# Reading an antibody interface with prefoldin subunit beta

The target is prefoldin subunit beta from Candidatus Thermoplasmatota.

Target sequence: MNIDDLPPQVQNQLQQFQQFQQQLQIVAQQRQQIERQLQDTDNALKELEKTEKDTPVFKNVGSILIKKDGSAVKKELEDKKERLEVRQKTMEKQENSLKEKVQELQSSLQQALSGGGAGAGAGGPQAG

Starting antibody Fv, numbered sequentially along each chain: VH: EVTLKESGPALVKPTQTLTLTCTFSGFPFILYFWEMGWIRQPPGKALEWLANIDANDNKHYNPSLKNRLTISKDTSKNQVVLTMTNMDPVDTATYYCARFIPNGEDVWGQGTMVTVSS VL: DIQMTQSPSSLSASVGDRVTITCLASEDVIQQVAWYQQKPGKAPKLLIFAASNLASGVPSRFSGSGSGTDYTLTISSLQPEDFATYYCQQRLYPPWTFGGGTKVEIK

Co-folded model of the target and the binder:
């Protein structure tokens, strides 16, 4: 069955499904980006714990490196890790909610396409 | 197509509580789009974020105003409501509601001007 | 809170000029930056999301770039309809703070 042959309500549901799938892809990519940054932050903390407390640490700021105190950098990284973990969990909840909506729409579309057959117009058959 | 419309009083006296309602139309499942927020703009001034609420009822407030703000949603009415207590003439601004979506298709209301004066 | 420091606060330019607006975040925002255009009496219009992605229906003369704390909106050849105020916004952590705005005026 061609898309142009579908009732307008089913065409709208198909568009919503496609939009929600695109949103899910974007949210998943953003979550993965945050997860990579969280891993990098955790690795930096592990490496910092292996060094002596007075070991110089350098931070990239644009095109320059700035010498920073190691204990100050550790605090910055710990604060960043905590906020990234909260953001990651929020993104996971958002992603899961969106997955459930996509599955709900997919099931509704499959029922409309299967139960609709060739004769299912808008509103279905009437006693006439 | 999704539209947002702010409603509430245009004139408020100092010390009164402002209640603004954002009503969504055109899409019956708008609450599955991730975040709704309120932003204000005093005449000739920059945009100032006030509060957000997401589909999971997580709420966030501008910390400089947090003791004055309450955000809530009513899914049965497709509404998000902002309450701001102890209004002052400096709070005179255009108040916008907006919906933020991950794919970069934000939807903003037209805004409502709220004037605070005696 | 993540602060967004936008510069310049205003600029004057001629049609055809290349315009660059910068936004400095107080901490790494992992490219979670949006740019908006606002004309007088109108709601803001999204131009750029996630630092570099062009929003639907936005002309290709608009572009965004940056990473870490430094982000830039560029208009490659300014048009008469581009005279407006521009805002950046970070979207990594609540509160979703805006920059102070950049007013682009005709020279």
């Amino acid at each position: 069955m061609n898309i142009d042959d579908l009732p307008p309500q089913v065409q709208n549901q198909l568009q919503q499904f496609q939009q929600f799938q695109q949103q899910l892809q974007i949210v998943a990519q953003q979550r993965q980006q945050i997860e990579r940054q969280l891993q990098d932050t955790d690795n930096a903390l592990k490496e910092l714990e292996k060094t002596e407390k007075d070991t110089p640490v350098f931070k990239n700021v644009g095109s320059i490196l700035i010498k920073k105190d190691g204990s100050a950098v550790k605090k910055e990284l710990e604060d960043k890790k905590e906020r990234l973990e909260v953001r990651q969990k929020t993104m996971e909840k958002q992603e899961n909610s969106l997955k459930e909506k996509v599955q709900e729409l997919q099931s509704s579309l499959q029922q409309a396409l299967s139960g609709g057959g060739a004769g299912a117009g808008a509103g279905g058959p009437q006693a006439g | 197509e999704v539209t947002l419309k702010e409603s509430g009083p245009a004139l408020v006296k100092p010390t009164q509580t402002l209640t603004l309602t954002c009503t969504f139309s055109g899409f019956p499942f708008i609450l599955y789009f991730w975040e709704m927020g309120w932003i204000r703009q005093p005449p000739g001034k920059a945009l100032e974020w006030l509060a957000n609420i997401d589909a999971n009822d997580n709420k966030h407030y501008n910390p400089s105003l947090k003791n004055r703000l309450t955000i809530s949603k009513d899914t049965s009415k497709n509404q998000v409501v902002l309450t701001m207590t102890n209004m002052d003439p400096v709070d005179t601004a255009t108040y916008y509601c907006a919906r933020f979506i991950p794919n970069g298709e934000d939807v903003w209301g037209q805004g409502t001007m709220v004037t605070v004066s005696s | 809170d993540i602060q967004m420091t936008q510069s310049p606060s205003s600029l004057s330019a001629s049609v055809g000029d290349r315009v660059t607006i910068t936004c400095l975040a107080s901490e790494d925002v992992i490219q979670q930056v949006a740019w908006y255009q606002q004309k007088p009496g109108k709601a803001p219009k999204l131009l750029i999301f996630a630092a570099s992605n062009l929003a639907s229906g936005v002309p290709s003369r608009f572009s965004g770039s940056g990473s870490g704390t430094d982000y830039t909106l560029t208009i490659s050849s300014l048009q008469p309809e581009d005279f407006a105020t521009y805002y950046c916004q970070q979207r990594l952590y609540p509160p979703w703070t805006f920059g102070g705005g950049t007013k682009v005026e005709i020279k």

Every structure and binding effect here is computed rather than measured.

## The heavy-chain CDR-H1 and CDR-H2 loops

The first candidate makes two heavy-chain swaps, F29I and H60F. F29 rests against target K101, while H60 has no lasting partner. Does the candidate gain or lose affinity compared with the start?

It gains predicted affinity and becomes the incumbent, the design on which further swaps are made. I29 makes no stable contact, and F60 only grazes target V86 and T90. Elsewhere, light-chain D1 replaces light-chain E27 in a salt bridge to target R83, and light-chain L92 meets target L84, while contacts with target Q16 and Q33 lapse. The gain may come from this wider resettling, and neither swap can be credited alone.

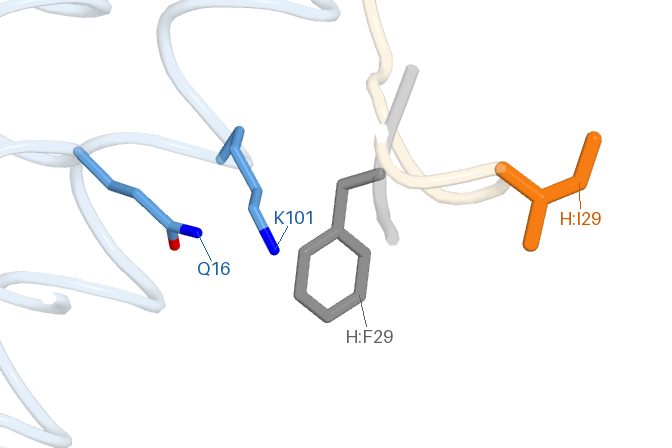
Heavy-chain F29I, with the old side chain in gray, the new one in orange, and target Q16 and K101 in blue. Throughout, dashed lines are the polar contacts of just the one model drawn; the description keeps to bonds found in a majority of the models.

Next come heavy-chain N58Q and I101H. N58 brushes target T90 and K93, and I101, in CDR-H3, lies against target Q23. What verdict describes the expected consequence for binding?

Decline, so the incumbent stays. Q58 forms a hydrogen bond to target T90 and H101 still meets target Q23, but heavy-chain F33 loses target L98. Perhaps a polar ring suits position 101 less than an aliphatic side chain, although the two swaps cannot be separated.

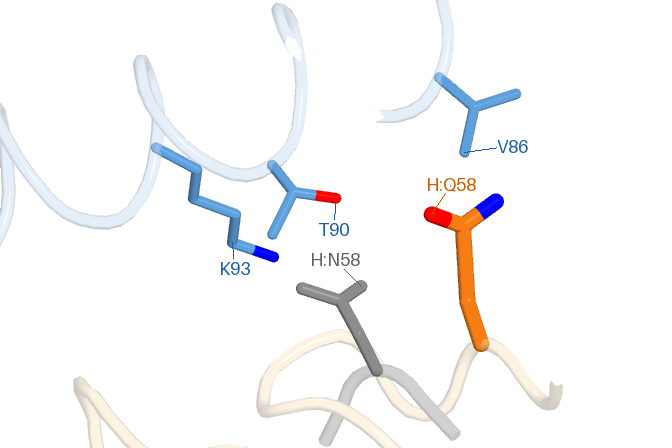
Heavy-chain N58Q, shown with target V86, T90 and K93.

Heavy-chain L31 sits against target F20, and heavy-chain D54 lightly touches target T90 and Q94. Is a candidate with L31M and D54H worse at binding than the incumbent?

Yes, it is predicted to be far worse. It cannot be placed reliably on the target, so there are no new contacts to interpret. Disturbing a hydrophobic contact or replacing a small acid with a ring could each be responsible.

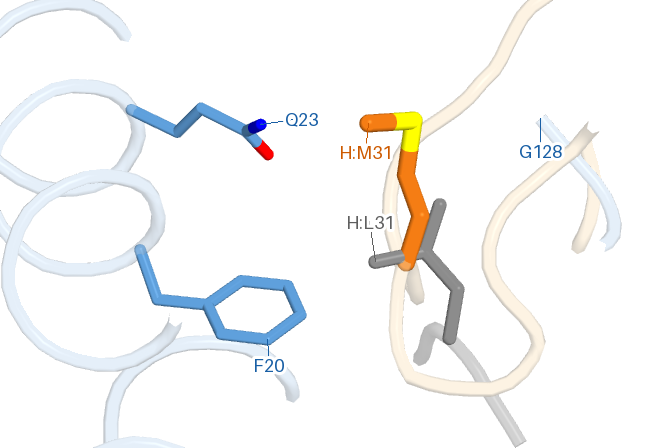
Heavy-chain L31M, shown with target F20, Q23 and G128.

In CDR-H2, heavy-chain N56 hydrogen-bonds to target S97, while heavy-chain F60 skims target V86 and T90. In which direction do N56H and F60I together push binding?

Steeply downward, in the prediction. Again no trustworthy arrangement emerges. Histidine may fail to reproduce the asparagine's hydrogen bond, but the loss of the phenyl ring could matter too.

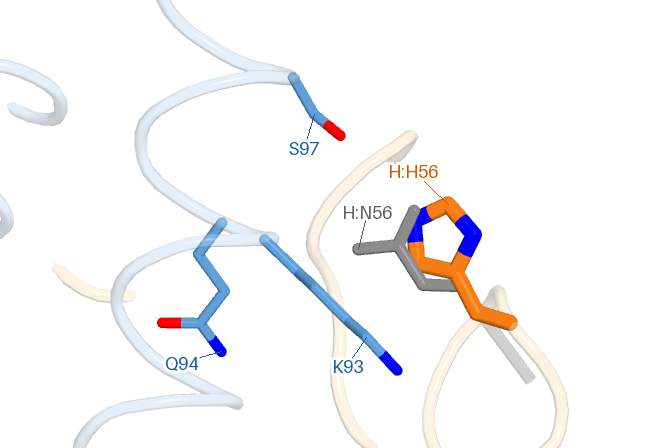
Heavy-chain N56H, shown with target K93, Q94 and S97.

Heavy-chain E35R reverses the charge of a CDR-H1 residue that only just reaches target Q94. Would you classify it as affinity-enhancing, affinity-reducing or neutral?

It is computed to be strongly affinity-reducing, and its placement is too uncertain to show contacts. Charge is a plausible cause: the target helix carrying Q94 also carries R87 and K93, which would favor a glutamate over a longer, positive arginine.

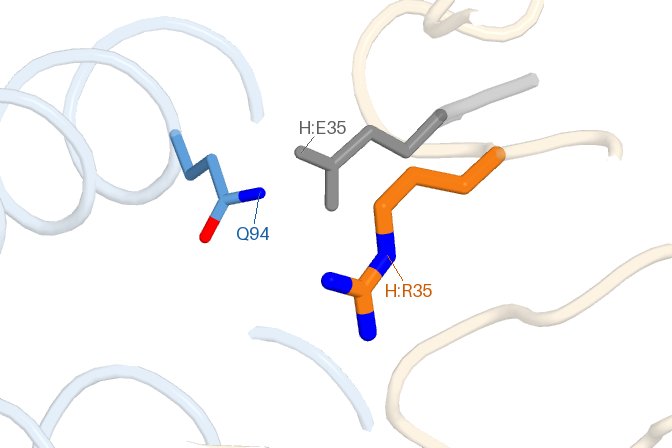
Heavy-chain E35R, shown with target Q94.

## CDR-H3 and the loops around it

Heavy-chain P102, in CDR-H3, nestles against target V27. Does the P102Y candidate gain or lose affinity?

It loses predicted affinity. Y102 reaches target Q30, R87 and M91 and hydrogen-bonds to R87. Heavy-chain F33 takes up target V27, but heavy-chain N103 no longer lies against target Q23. The compact, rigid proline probably holds the loop in a shape worth more than the tyrosine's new contacts.

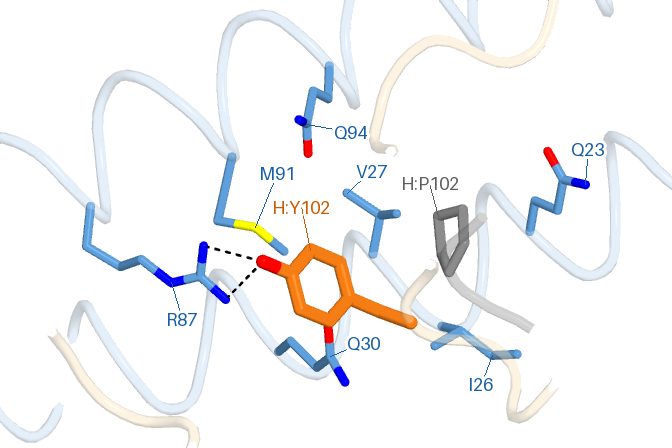
Heavy-chain P102Y, shown with target residues including V27, Q30, R87 and M91.

The next candidate combines heavy-chain N103D with light-chain Y93M. N103 leans on target Q23, and Y93, in CDR-L3, on target R83. What is the modelled effect on binding?

Decline. D103 keeps target Q23 and adds a hydrogen bond to it, and M93 touches target R83 and L84, but light-chain D1 loses its salt bridge to R83. That loss, or the missing aromatic face beside the arginine, may outweigh the additions, though neither swap is tested alone.

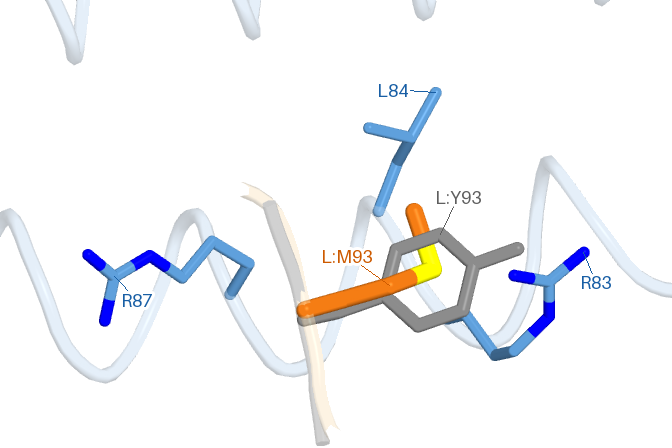
Light-chain Y93M, shown with target R83, L84 and R87.

Heavy-chain N56F puts a phenyl ring in place of the amide that hydrogen-bonds to target S97. Does this candidate bind less well than the incumbent?

Yes, its predicted binding is worse. F56 lies against target Q94 and S97, but the hydrogen bond is gone. Together with the earlier candidate containing N56H, this suggests that the polar patch prefers a small amide to a ring.

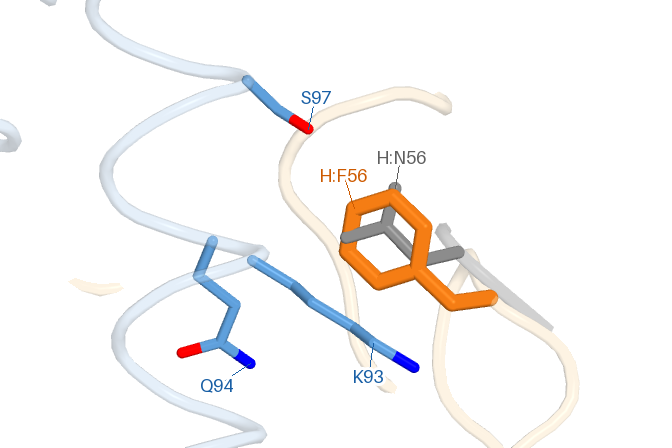
Heavy-chain N56F, shown with target K93, Q94 and S97.

Heavy-chain I101L simply moves a branch on the side chain that rests against target Q23. Which way does it push binding?

Upward, by the computation, and the candidate becomes the incumbent. L101 itself touches Q23 more lightly, while heavy-chain W34 takes over target Q94 and L98 from heavy-chain F33. The benefit seems indirect: leucine stays aliphatic, and its different shape may let the tryptophan settle against the target.

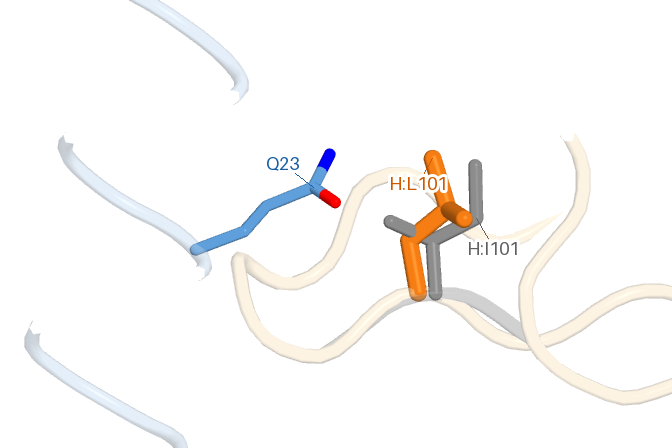
Heavy-chain I101L, shown with target Q23.

Heavy-chain W34, in CDR-H1, now spans target V27, Q94 and L98. Is W34M affinity-enhancing, affinity-reducing or neutral?

It is predicted to be affinity-reducing. M34 finds no lasting partner. Heavy-chain E35 gains a salt bridge to target R87, and heavy-chain D54 moves its hydrogen bond from target Q94 to T90, but heavy-chain N56 and N58 lose their hold on target S97 and T90. Methionine apparently lacks the breadth to bridge two helices as the indole ring does.

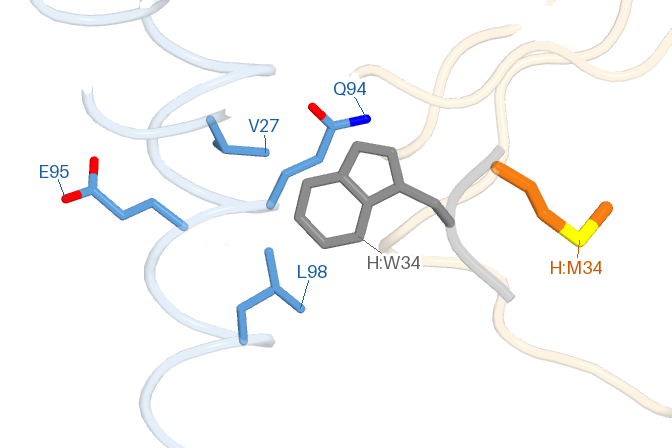
Heavy-chain W34M, shown with target V27, Q94, E95 and L98.

In this incumbent, heavy-chain P102 fits against target Q23, I26 and V27. Is affinity gained or lost with P102W?

A great deal of predicted affinity is lost. The antibody shifts on the target, and W102 lands on target R87 and Q94. Some contacts form elsewhere, but heavy-chain W34 leaves target Q94 and L98, and heavy-chain D54 loses its hydrogen bond to Q94. As with tyrosine, a large ring seems unable to occupy the proline's niche.

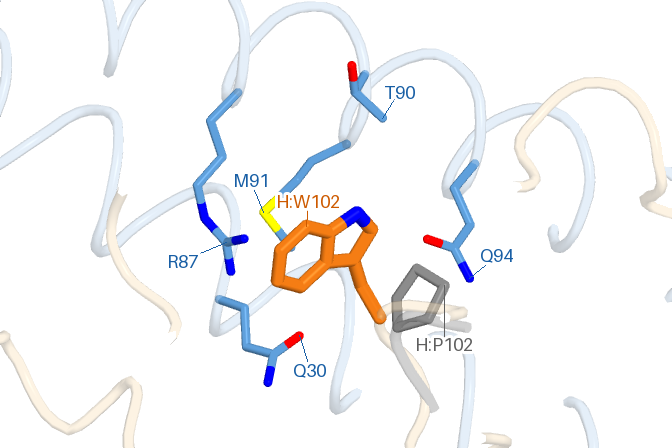
Heavy-chain P102W, with the old binder laid onto the new pose, shown with target Q30, R87, T90, M91 and Q94.

## The light-chain loops and their heavy-chain counterparts

Light-chain D28, in CDR-L1, makes glancing contact with target Q37 and K80. Which word sums up the expected binding consequence of D28T?

None. The candidate comes out about level, and the incumbent stays. T28 grazes the same residues, while heavy-chain F33 takes target Q94 and L98 back from heavy-chain W34. The negative charge at light-chain position 28 appears dispensable in this setting.

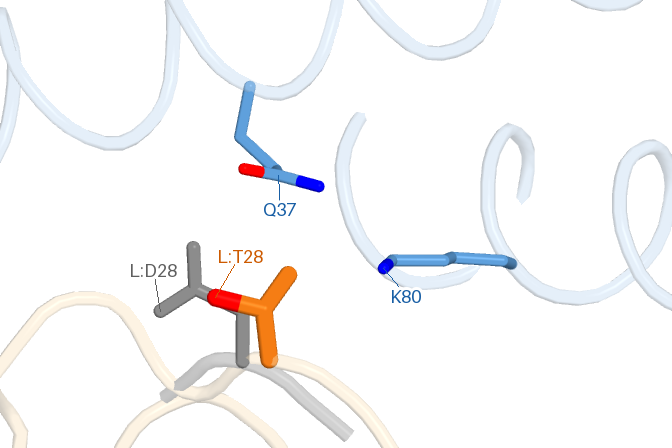
Light-chain D28T, shown with target Q37 and K80.

Another candidate pairs heavy-chain W34M with heavy-chain G104M. W34 covers target V27, Q94 and L98, whereas G104, in CDR-H3, has no regular contact. Is the pair worse at binding than the incumbent?

Yes, it is modelled as worse. M104 reaches target Q23, but M34 again goes without a partner, and the antibody changes position. The light chain gains contacts with target I26 and R87, while CDR-H2 loses its hydrogen bonds to target Q94 and S97. Since W34M is unfavorable alone, the simplest reading is that G104M does not make up for it.

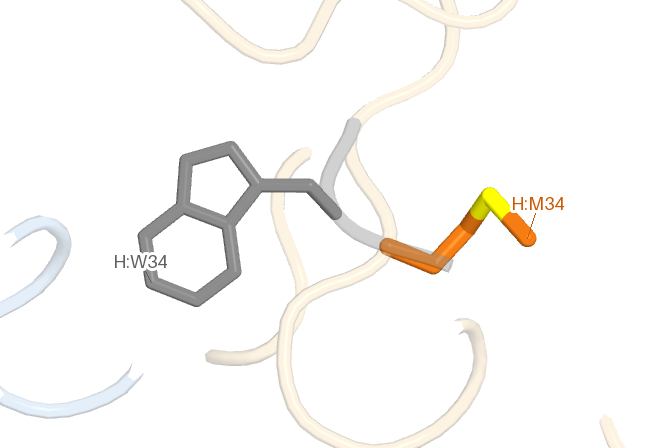
Heavy-chain W34M, with the old binder laid onto the new pose and no target residue close enough to draw.

Light-chain W96, in CDR-L3, sits at the edge of contact with target R87. In which direction does W96Y move binding?

Predicted binding moves upward, making this the new incumbent. Y96 hydrogen-bonds to R87, probably because its hydroxyl offers the arginine an acceptor that tryptophan lacks. Across the interface, heavy-chain I29 meets target Q13, and heavy-chain I30 gains target E104 and a backbone hydrogen bond to target Q16. These may contribute as well, although heavy-chain W34, N58 and P102 give up target L98, T90 and I26, respectively.

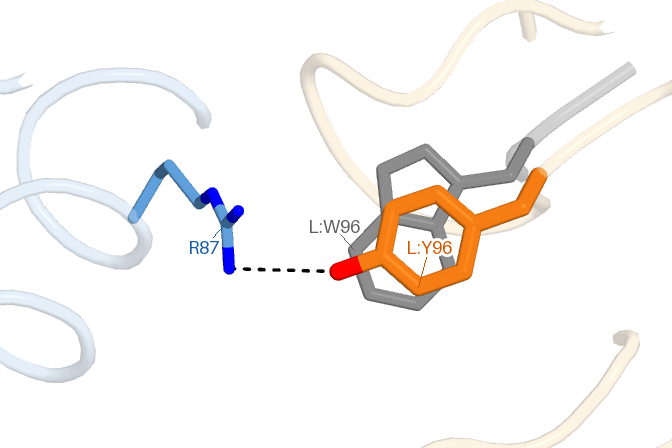
Light-chain W96Y, shown with target R87.

Besides that backbone bond, heavy-chain I30 now lies against target K101, E104 and L105, and light-chain D28 has a backbone hydrogen bond to target K80. How would you classify heavy-chain I30Y with light-chain D28R: enhancing, reducing or neutral?

The pair sharply reduces predicted affinity. Y30 holds no stable contact, and R28 merely brushes target Q37 and N60. Despite some gains elsewhere, heavy-chain I29 loses target Q13 and heavy-chain Y32 loses target L98 and K101. Tyrosine may be too bulky for the isoleucine's site, and arginine may be repelled by target K80, but their shares are unknown.

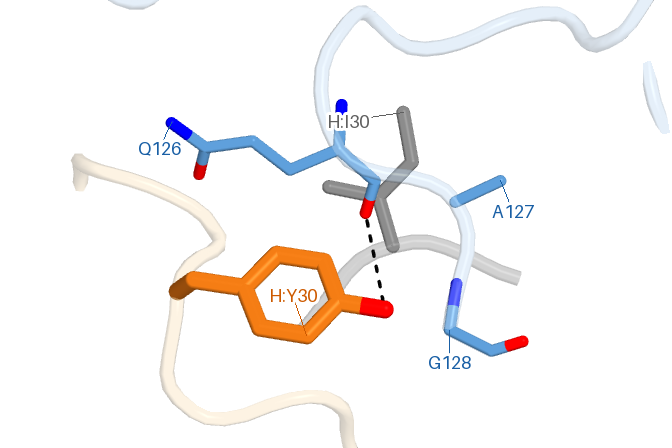
Heavy-chain I30Y, with the old binder laid onto the new pose, shown with target Q126, A127 and G128.

## The whole interface

The best design overall carries heavy-chain F29I, H60F and I101L with light-chain W96Y. Its interface is modelled with confidence, and it is predicted to bind far better than the start.

Final sequence: VH: EVTLKESGPALVKPTQTLTLTCTFSGFPIILYFWEMGWIRQPPGKALEWLANIDANDNKFYNPSLKNRLTISKDTSKNQVVLTMTNMDPVDTATYYCARFLPNGEDVWGQGTMVTVSS VL: DIQMTQSPSSLSASVGDRVTITCLASEDVIQQVAWYQQKPGKAPKLLIFAASNLASGVPSRFSGSGSGTDYTLTISSLQPEDFATYYCQQRLYPPYTFGGGTKVEIK

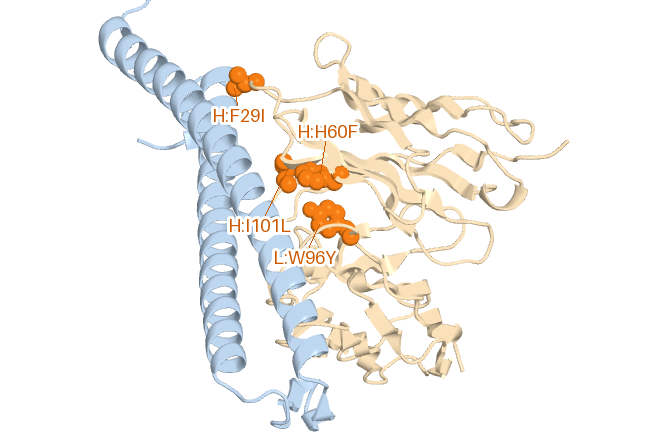
The final complex, with the target in pale blue, the binder in pale orange and the side chains that differ from the start as orange spheres.

What does this target want from a binder? On the heavy chain, the predictions favor hydrophobic side chains of the right shape: broad W34 between target V27 and Q94, compact P102 against target Q23 and V27, and leucine at 101. The best design also keeps aliphatic I30 and aromatic Y32 near target K101, with I29 and F60 supported only as a pair. Along the target's polar stretch from R87 to S97, the favored heavy-chain partners are acidic E35 and the small hydrogen-bonding D54 and N56.

On the light chain, the predictions favor complementing the target's basic residues. D1 and E27 form salt bridges with target R83 and K80, L92 and Y93 supply nonpolar surface around target L84, and Y96 offers a hydroxyl to target R87. Light-chain position 28 accepts either aspartate or threonine.

The predictions argue against large rings at heavy-chain 56 and 102, arginine at heavy-chain 35, and methionine in place of heavy-chain W34. They also favor judging each swap across the whole interface, since a side chain can gain contacts of its own while costing its neighbors theirs.